Q: The target is a ParB/Sulfiredoxin domain-containing protein from Candidatus Hadarchaeia.

Target sequence: MEKREMRHFPLWWLVHTKEEREQLKRNIAELGIKEPIKVSKIGGIIVDGNLRYEIARELGIEVSFTYARFDELCYYALRSAKRLLRILNRKVKACLHQL

Starting binder: SELEKRIIEFYFFAKSTLTDFFRTMRKVVIEKNLSKAVLNELDKILDFLASVPNDDGDDDDEDVDDDVLDRMIKDFKRFVKFTYLDFVDFVKNN

In silico complex, binder last:
């Protein structure tokens, strides 16, 4: 039966700040979640709403789901790629300046 | 240090892999005359990849130790895999 796997988008954890999480948690506790969580058509990967999904699980709030368009997936993929490469680029620059 | 070598190697690997990956996707989108919205997003991704060394995105103070790097590498491979699978589905349905 039934493993329901809603899996987070790879690298999603790079995108969120601590402040963003706390503010969103307060908002959700007061107002609930109005917009559906967007998921990929293949594999049930959360494309948009990774943080909302985590907070909903913590608070016991039900959420609805809808499918993301592929252009939306590309938008969120860009955000994750930007964060990854900016972090790594800064470390690379620091290493190279030692030489 | 060994950590610094791993970070440098991963950075260039990731940048190269993403550049090749999204260029190939862009080529298919153009050849099959698929969504203009997807093409626009792919152009943004490729423009970013071309400019990363000059990009002044100040997302500083992230510690990258071996555990964080391991997680980044694992998730990067999953990122490419899942984006590819969704792209194949997109092409099939358009």
């Amino acid at each position: 039966m039934e493993k329901r796997e809603m899996r987070h988008f790879p690298l999603w954890w790079l995108v969120h700040t601590k402040e963003e999480r706390e503010q969103l948690k307060r908002n959700i506790a007061e107002l609930g979640i109005k917009e559906p969580i967007k998921v990929s058509k293949i594999g049930g990967i959360i494309v948009d709403g990774n943080l909302r999904y985590e907070i909903a699980r913590e608070l016991g709030i039900e959420v609805s789901f809808t499918y993301a368009r592929f252009d939306e997936l590309c938008y969120y993929a860009l955000r994750s790629a930007k964060r990854l490469l900016r972090i790594l680029n800064r470390k690379v620059k620091a290493c190279l300046h030692q030489l | 240090s060994e950590l610094e070598k791993r970070i440098i190697e991963f950075y260039f690997f990731a940048k190269s892999t993403l550049t090749d990956f999204f260029r190939t996707m862009r080529k298919v989108v153009i050849e099959k005359n698929l969504s203009k919205a997807v093409l626009n997003e792919l152009d943004k991704i490729l423009d970013f990849l071309a400019s990363v060394p000059n990009d002044d995105g100040d997302d500083d103070d992230e510690d990258v130790d071996d555990d964080v790097l391991d997680r980044m590498i694992k998730d990067f491979k999953r990122f490419v895999k899942f984006t590819y699978l969704d792209f194949v589905d997109f092409v099939k349905n358009n």

A: Every structure and every effect on binding here comes from a computer prediction, not a measurement.

Q: Could F79I cost the binder some of its grip on the target?

A: No, the predicted grip stays as before. In the binder's third helix, Phe79 rests against the target's Phe9, Pro10, Leu11 and Ala77. The smaller isoleucine reaches only Pro10 and Leu11, but new contacts nearby, including binder Phe76 with target Leu84, may compensate. The starting binder remains the working design.

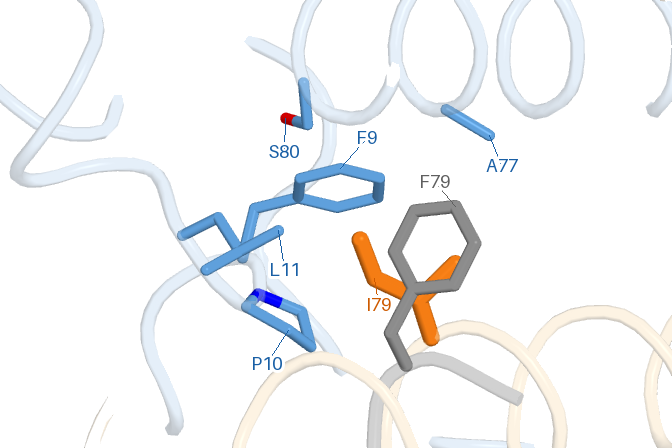
F79I, with the old side chain gray, the new one orange, and target Phe9, Pro10, Leu11, Ala77 and Ser80 blue. Here and below, any dashes link polar atoms that lie close in one sampled model; some don't hold up in repeat predictions, and the text doesn't count them.

Q: Does E4D leave binding intact?

A: Yes, predicted binding is essentially untouched. Glu4, in the binder's first helix, lies against target Cys95, and the shorter aspartate keeps both the charge and that contact. The mutation is not carried forward.

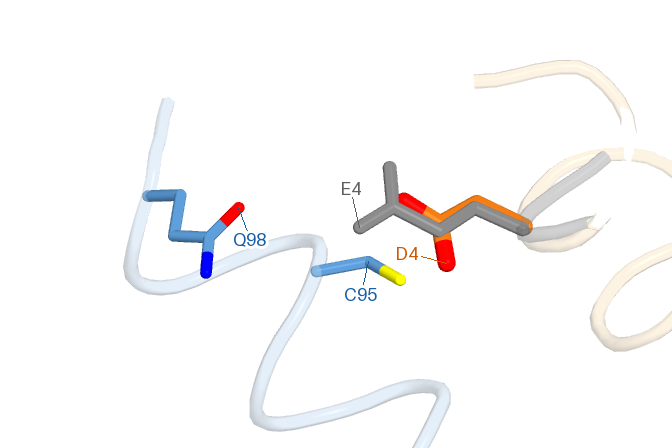
E4D beside target Cys95 and Gln98.

Q: Does F87Q give better affinity than the working design has?

A: No, the computed affinity is about equal, so Phe87 stays. Glutamine at this third-helix position still meets target Phe70, suggesting that an aromatic ring is not essential here. Other contacts shift: binder Met25 leaves target Phe70, for example, while binder Phe22 picks up target Leu78 and Ala81.

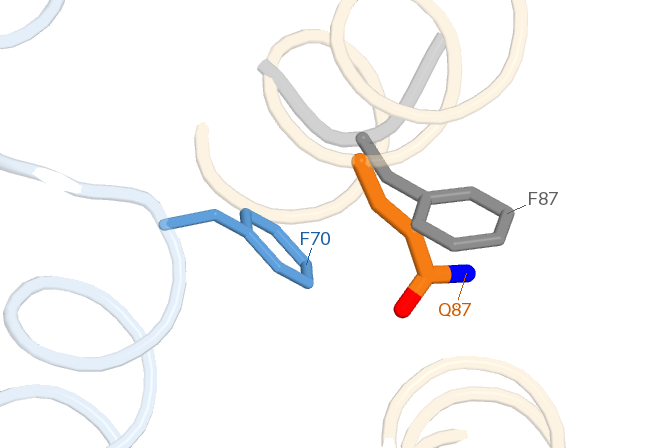
F87Q beside target Phe70.

Q: How does the E62D variant fare against the target?

A: It is predicted to fare about as well as the working design. Binder loop residue Glu62 forms a salt bridge with target Arg83, touches Ile87 and makes a backbone hydrogen bond to Lys91. Aspartate preserves all of these despite its shorter reach. Glu62 is retained.

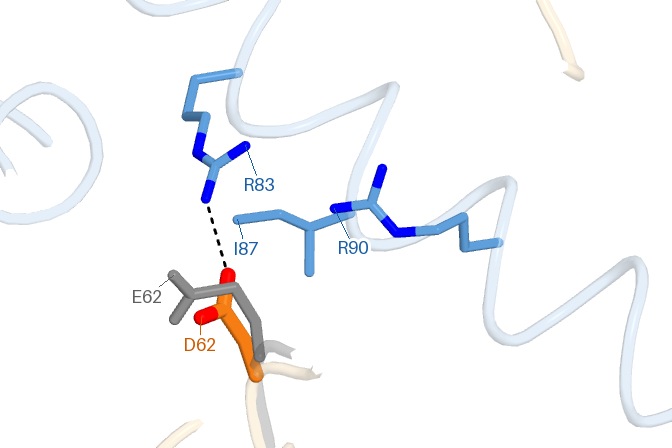
E62D with target Arg83, Ile87 and Arg90.

Q: Could D55N loosen the binder's hold?

A: No, the modelled hold is much the same. Neutralizing this loop residue removes its salt bridge to target Arg86 and leaves only a glancing contact with Arg90. Gains elsewhere, such as a backbone hydrogen bond between binder Pro53 and target Asn89, may offset the loss. The working design keeps Asp55.

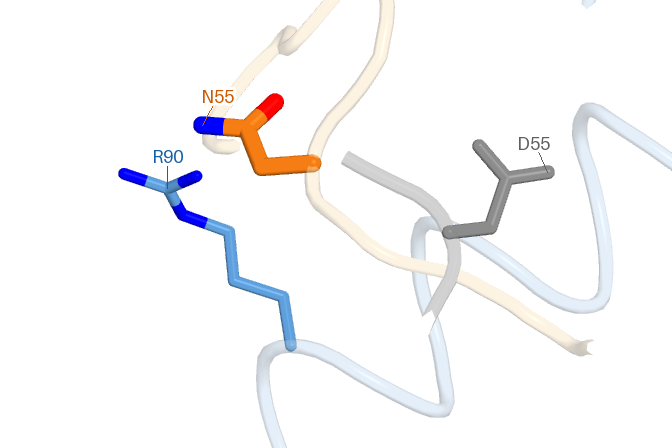
D55N near target Arg90, with the old binder laid onto the new pose.

Q: Is binding preserved with D61K?

A: Yes, it is predicted to be essentially unchanged. Asp61 in the binder's loop only grazes target Arg90, and lysine finds no lasting partner, which probably explains why reversing the charge matters so little. The variant is set aside.

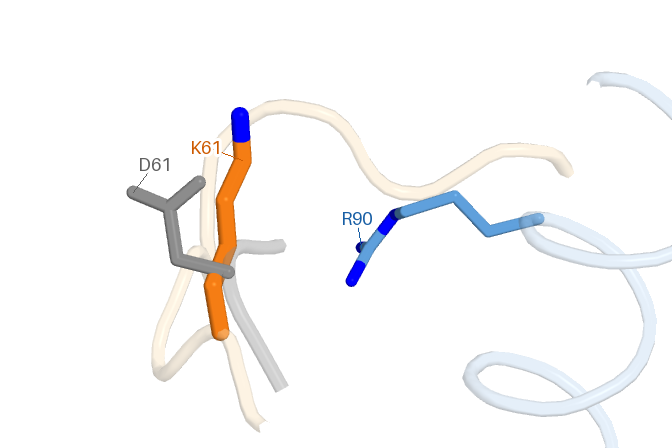
D61K near target Arg90.

Q: Does M72Y raise affinity above that of the working design?

A: No, the predicted affinity is poorer. Met72, in the binder's third helix, fits among target Trp13, Leu84 and Ile87. Tyrosine keeps Trp13 and Leu84 and trades Ile87 for Leu14 and Leu88. Meanwhile, binder Phe48, Val68 and Phe79 lose contact with target Arg86, Trp13 and Leu11, respectively. A rigid ring with a polar tip may suit this hydrophobic patch less well than flexible methionine, which stays.

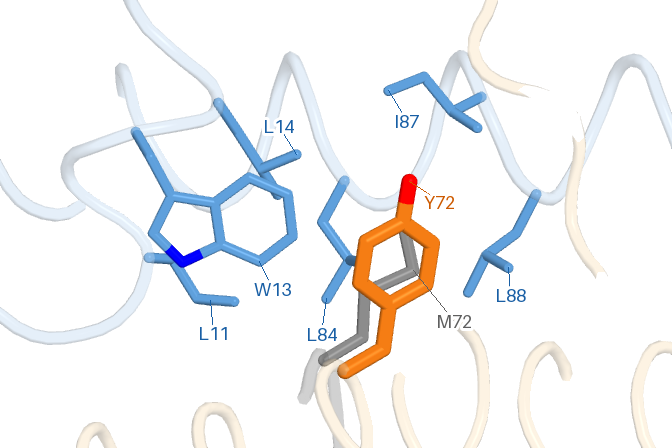
M72Y among target Leu11, Trp13, Leu14, Leu84, Ile87 and Leu88.

Q: How does V52L compare with the working design?

A: It fares about equally in the prediction. Val52, in the binder's second helix, touches target Leu85 and Asn89, and the larger leucine meets the same partners. Binder Pro53 gains a backbone hydrogen bond to target Asn89 without evident benefit, and valine is kept.

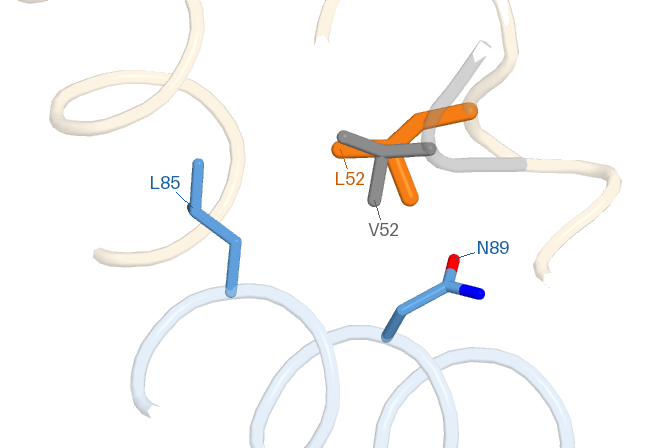
V52L beside target Leu85 and Asn89.

Q: Could V38L cost the binder some grip?

A: Yes, the predicted grip loosens. Val38, in the binder's second helix, sits against target Phe70 and Asp71. Leucine keeps Phe70 but reaches Cys74 in place of Asp71. Binder Ala37 and Glu41 also lose target Asp71, and Glu41 loses Cys74. The longer side chain seems to crowd its neighbors, at a cost that a new salt bridge between binder Asp56 and target Arg86 does not repay. Val38 stays.

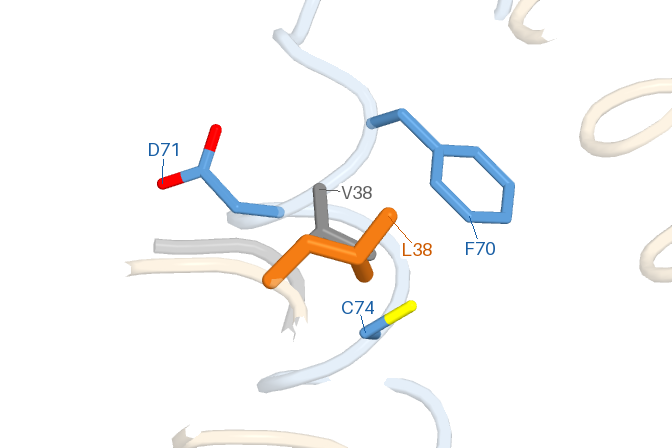
V38L with target Phe70, Asp71 and Cys74.

Q: Does T83I leave binding intact?

A: Yes, and it is predicted to improve it. Thr83, in the binder's third helix, only brushes target Phe70 and Leu73, whereas isoleucine settles against Leu73. A larger side chain with no hydroxyl plausibly suits this nonpolar surface better. The gain comes even though binder Phe79 loses target Pro10 and binder Asp86 loses its hydrogen bond to the backbone of target Ile42. This variant becomes the working design.

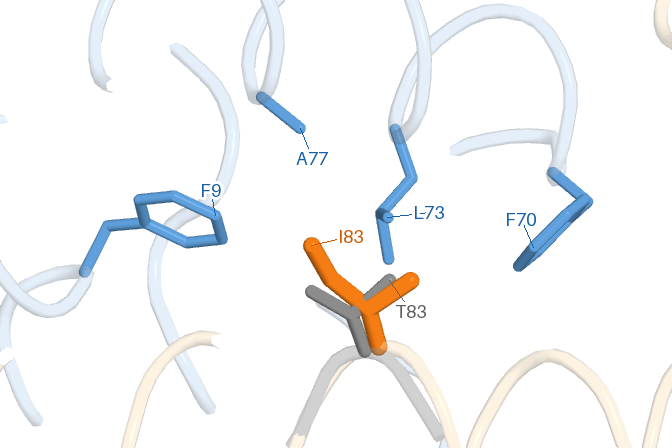
T83I among target Phe9, Phe70, Leu73 and Ala77.

Q: Does adding E41Q give better affinity than T83I alone?

A: No, the expected affinity is about equal. Glu41, in the binder's second helix, lies along target Asp71, Cys74 and Tyr75, and so does glutamine. Removing a negative charge beside Asp71 might seem helpful, but shape appears to matter more than charge here. The mutation is left out.

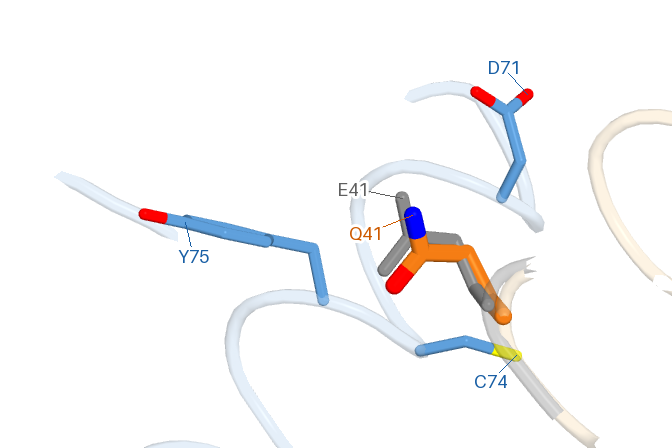
E41Q with target Asp71, Cys74 and Tyr75.

Q: How does the D43N variant fare beside the working design?

A: It fares about the same in the model. Neither aspartate nor asparagine at this second-helix position keeps in contact with the target, so the lost charge probably has little to act on. Asp43 remains.

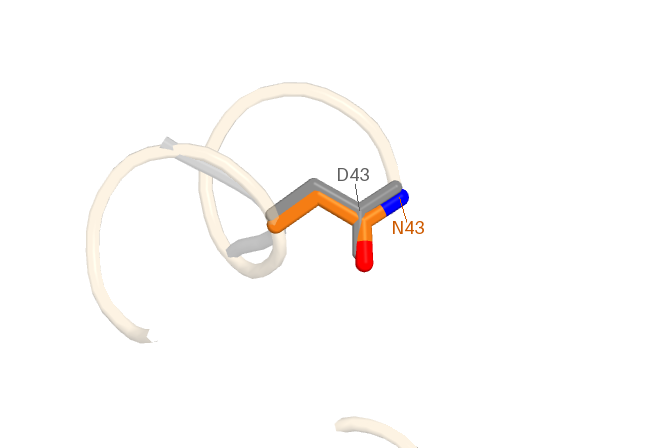
D43N, with no target residue close enough to be drawn.

Q: Could D86S weaken the binder's grip?

A: No, the predicted grip tightens. In the working design, third-helix Asp86 lies against target Ile42, Phe70 and Leu73. Serine touches only Phe70, while binder Phe82 gains contact with target Ile42. Burying a charge against hydrophobic residues is costly, and this aspartate already lacks its earlier hydrogen bond, so a small neutral residue may relieve that cost and make room for Phe82. The working design is now T83I/D86S.

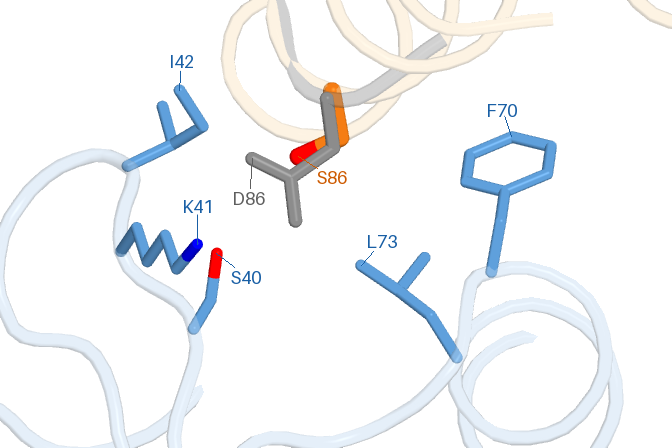
D86S with target Ser40, Lys41, Ile42, Phe70 and Leu73.

Q: Does binding hold up with E62M?

A: Yes, computed binding is essentially untouched. Methionine gives up this loop position's salt bridge to target Arg83, keeps the Ile87 contact and the backbone hydrogen bond to Lys91, and reaches target Leu14. The new hydrophobic contact may balance the lost charge pair. Glu62 stays.

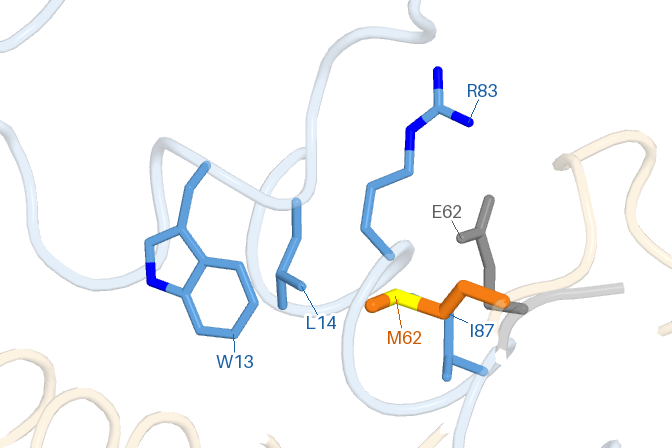
E62M with target Trp13, Leu14, Arg83 and Ile87.

Q: Does E41Q improve affinity when added to T83I/D86S?

A: No, the predicted affinity is again about equal. Glutamine matches glutamate's contacts with target Asp71, Cys74 and Tyr75, so the charge seems dispensable in this background too. The working design is unchanged.

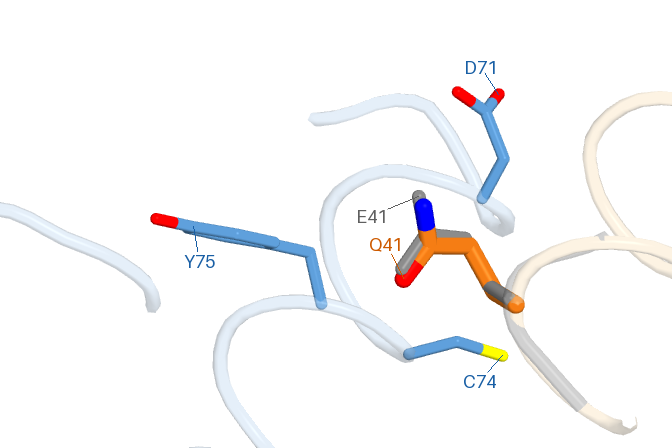
E41Q beside target Asp71, Cys74 and Tyr75.

Q: How does the P53D variant fare?

A: It is predicted to fare about as well as the working design. Pro53, at the end of the binder's second helix, hydrogen bonds through its backbone to target Lys93. Aspartate does likewise, as might be expected of a bond that does not use the side chain. Proline is retained.

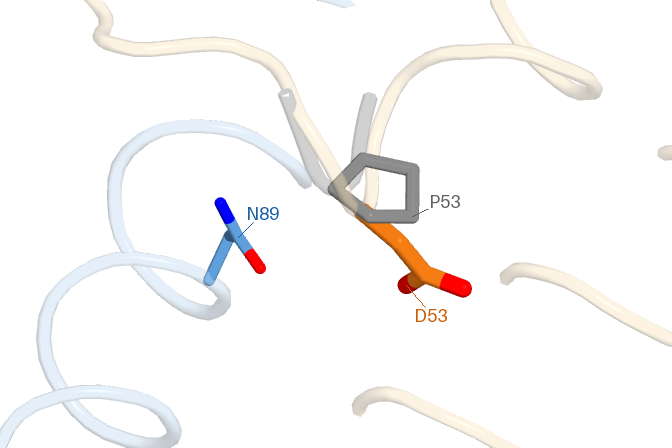
P53D near target Asn89.

Q: Could D60Y cost the binder some of its hold?

A: No, the modelled hold stays as before. Binder loop residue Asp60 only skims target Arg83 and Arg90, while tyrosine leans on target Thr17 and Arg83. Binder Asp58 gains a salt bridge to Arg83 as binder Glu62 loses its own, so the loop seems to exchange contacts without net benefit. The mutation is not kept.

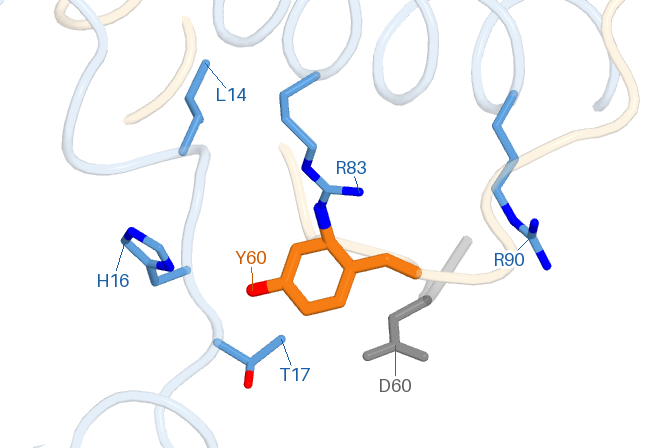
D60Y with target Leu14, His16, Thr17, Arg83 and Arg90.

Q: Which design comes out best overall?

A: T83I/D86S does. It is predicted to bind better than the starting design, and its interface is modelled with confidence.

Final binder: SELEKRIIEFYFFAKSTLTDFFRTMRKVVIEKNLSKAVLNELDKILDFLASVPNDDGDDDDEDVDDDVLDRMIKDFKRFVKFIYLSFVDFVKNN

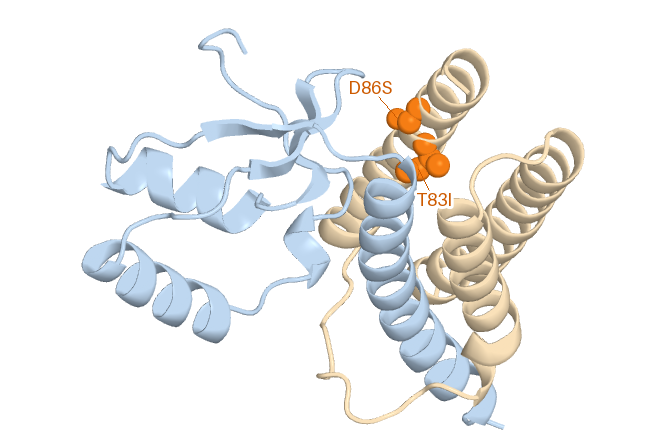
The final complex, with the target pale blue, the binder pale orange, and the T83I/D86S side chains as orange spheres.

Q: What does this target want from a binder?

A: The predictions favor a broad hydrophobic face spread across the binder's helices. In the first, Phe10 and Tyr11 cover the target's Leu84, Leu85, Leu88 and Val92, and Tyr11 hydrogen bonds to Asn89. In the second, Ile45 and Phe48 meet the surface around target Leu78. None of these binder positions is varied, so their importance is inferred from contacts alone. The same goes for binder Asp75, which hydrogen bonds to target Trp13 and the Leu11 backbone.

The clearest preferences lie around target Ile42, Phe70 and Leu73. There the predictions favor hydrophobic isoleucine at binder position 83 and, with that in place, small neutral serine over aspartate at 86, with binder Phe82 reaching Ile42. They also favor compact valine at 38 and, over by target Trp13, flexible methionine at 72. Leucine at 38 and tyrosine at 72 are the substitutions to avoid, since each makes new contacts but disrupts existing ones and lowers predicted affinity.

The binder's acidic loop complements the target's Arg83, Arg86 and Lys91, yet removing a single charge at 55, 60, 61 or 62 leaves predicted binding about the same. Among these variants, the predictions respond more to a close, uncrowded fit on the hydrophobic patches than to any individual salt bridge.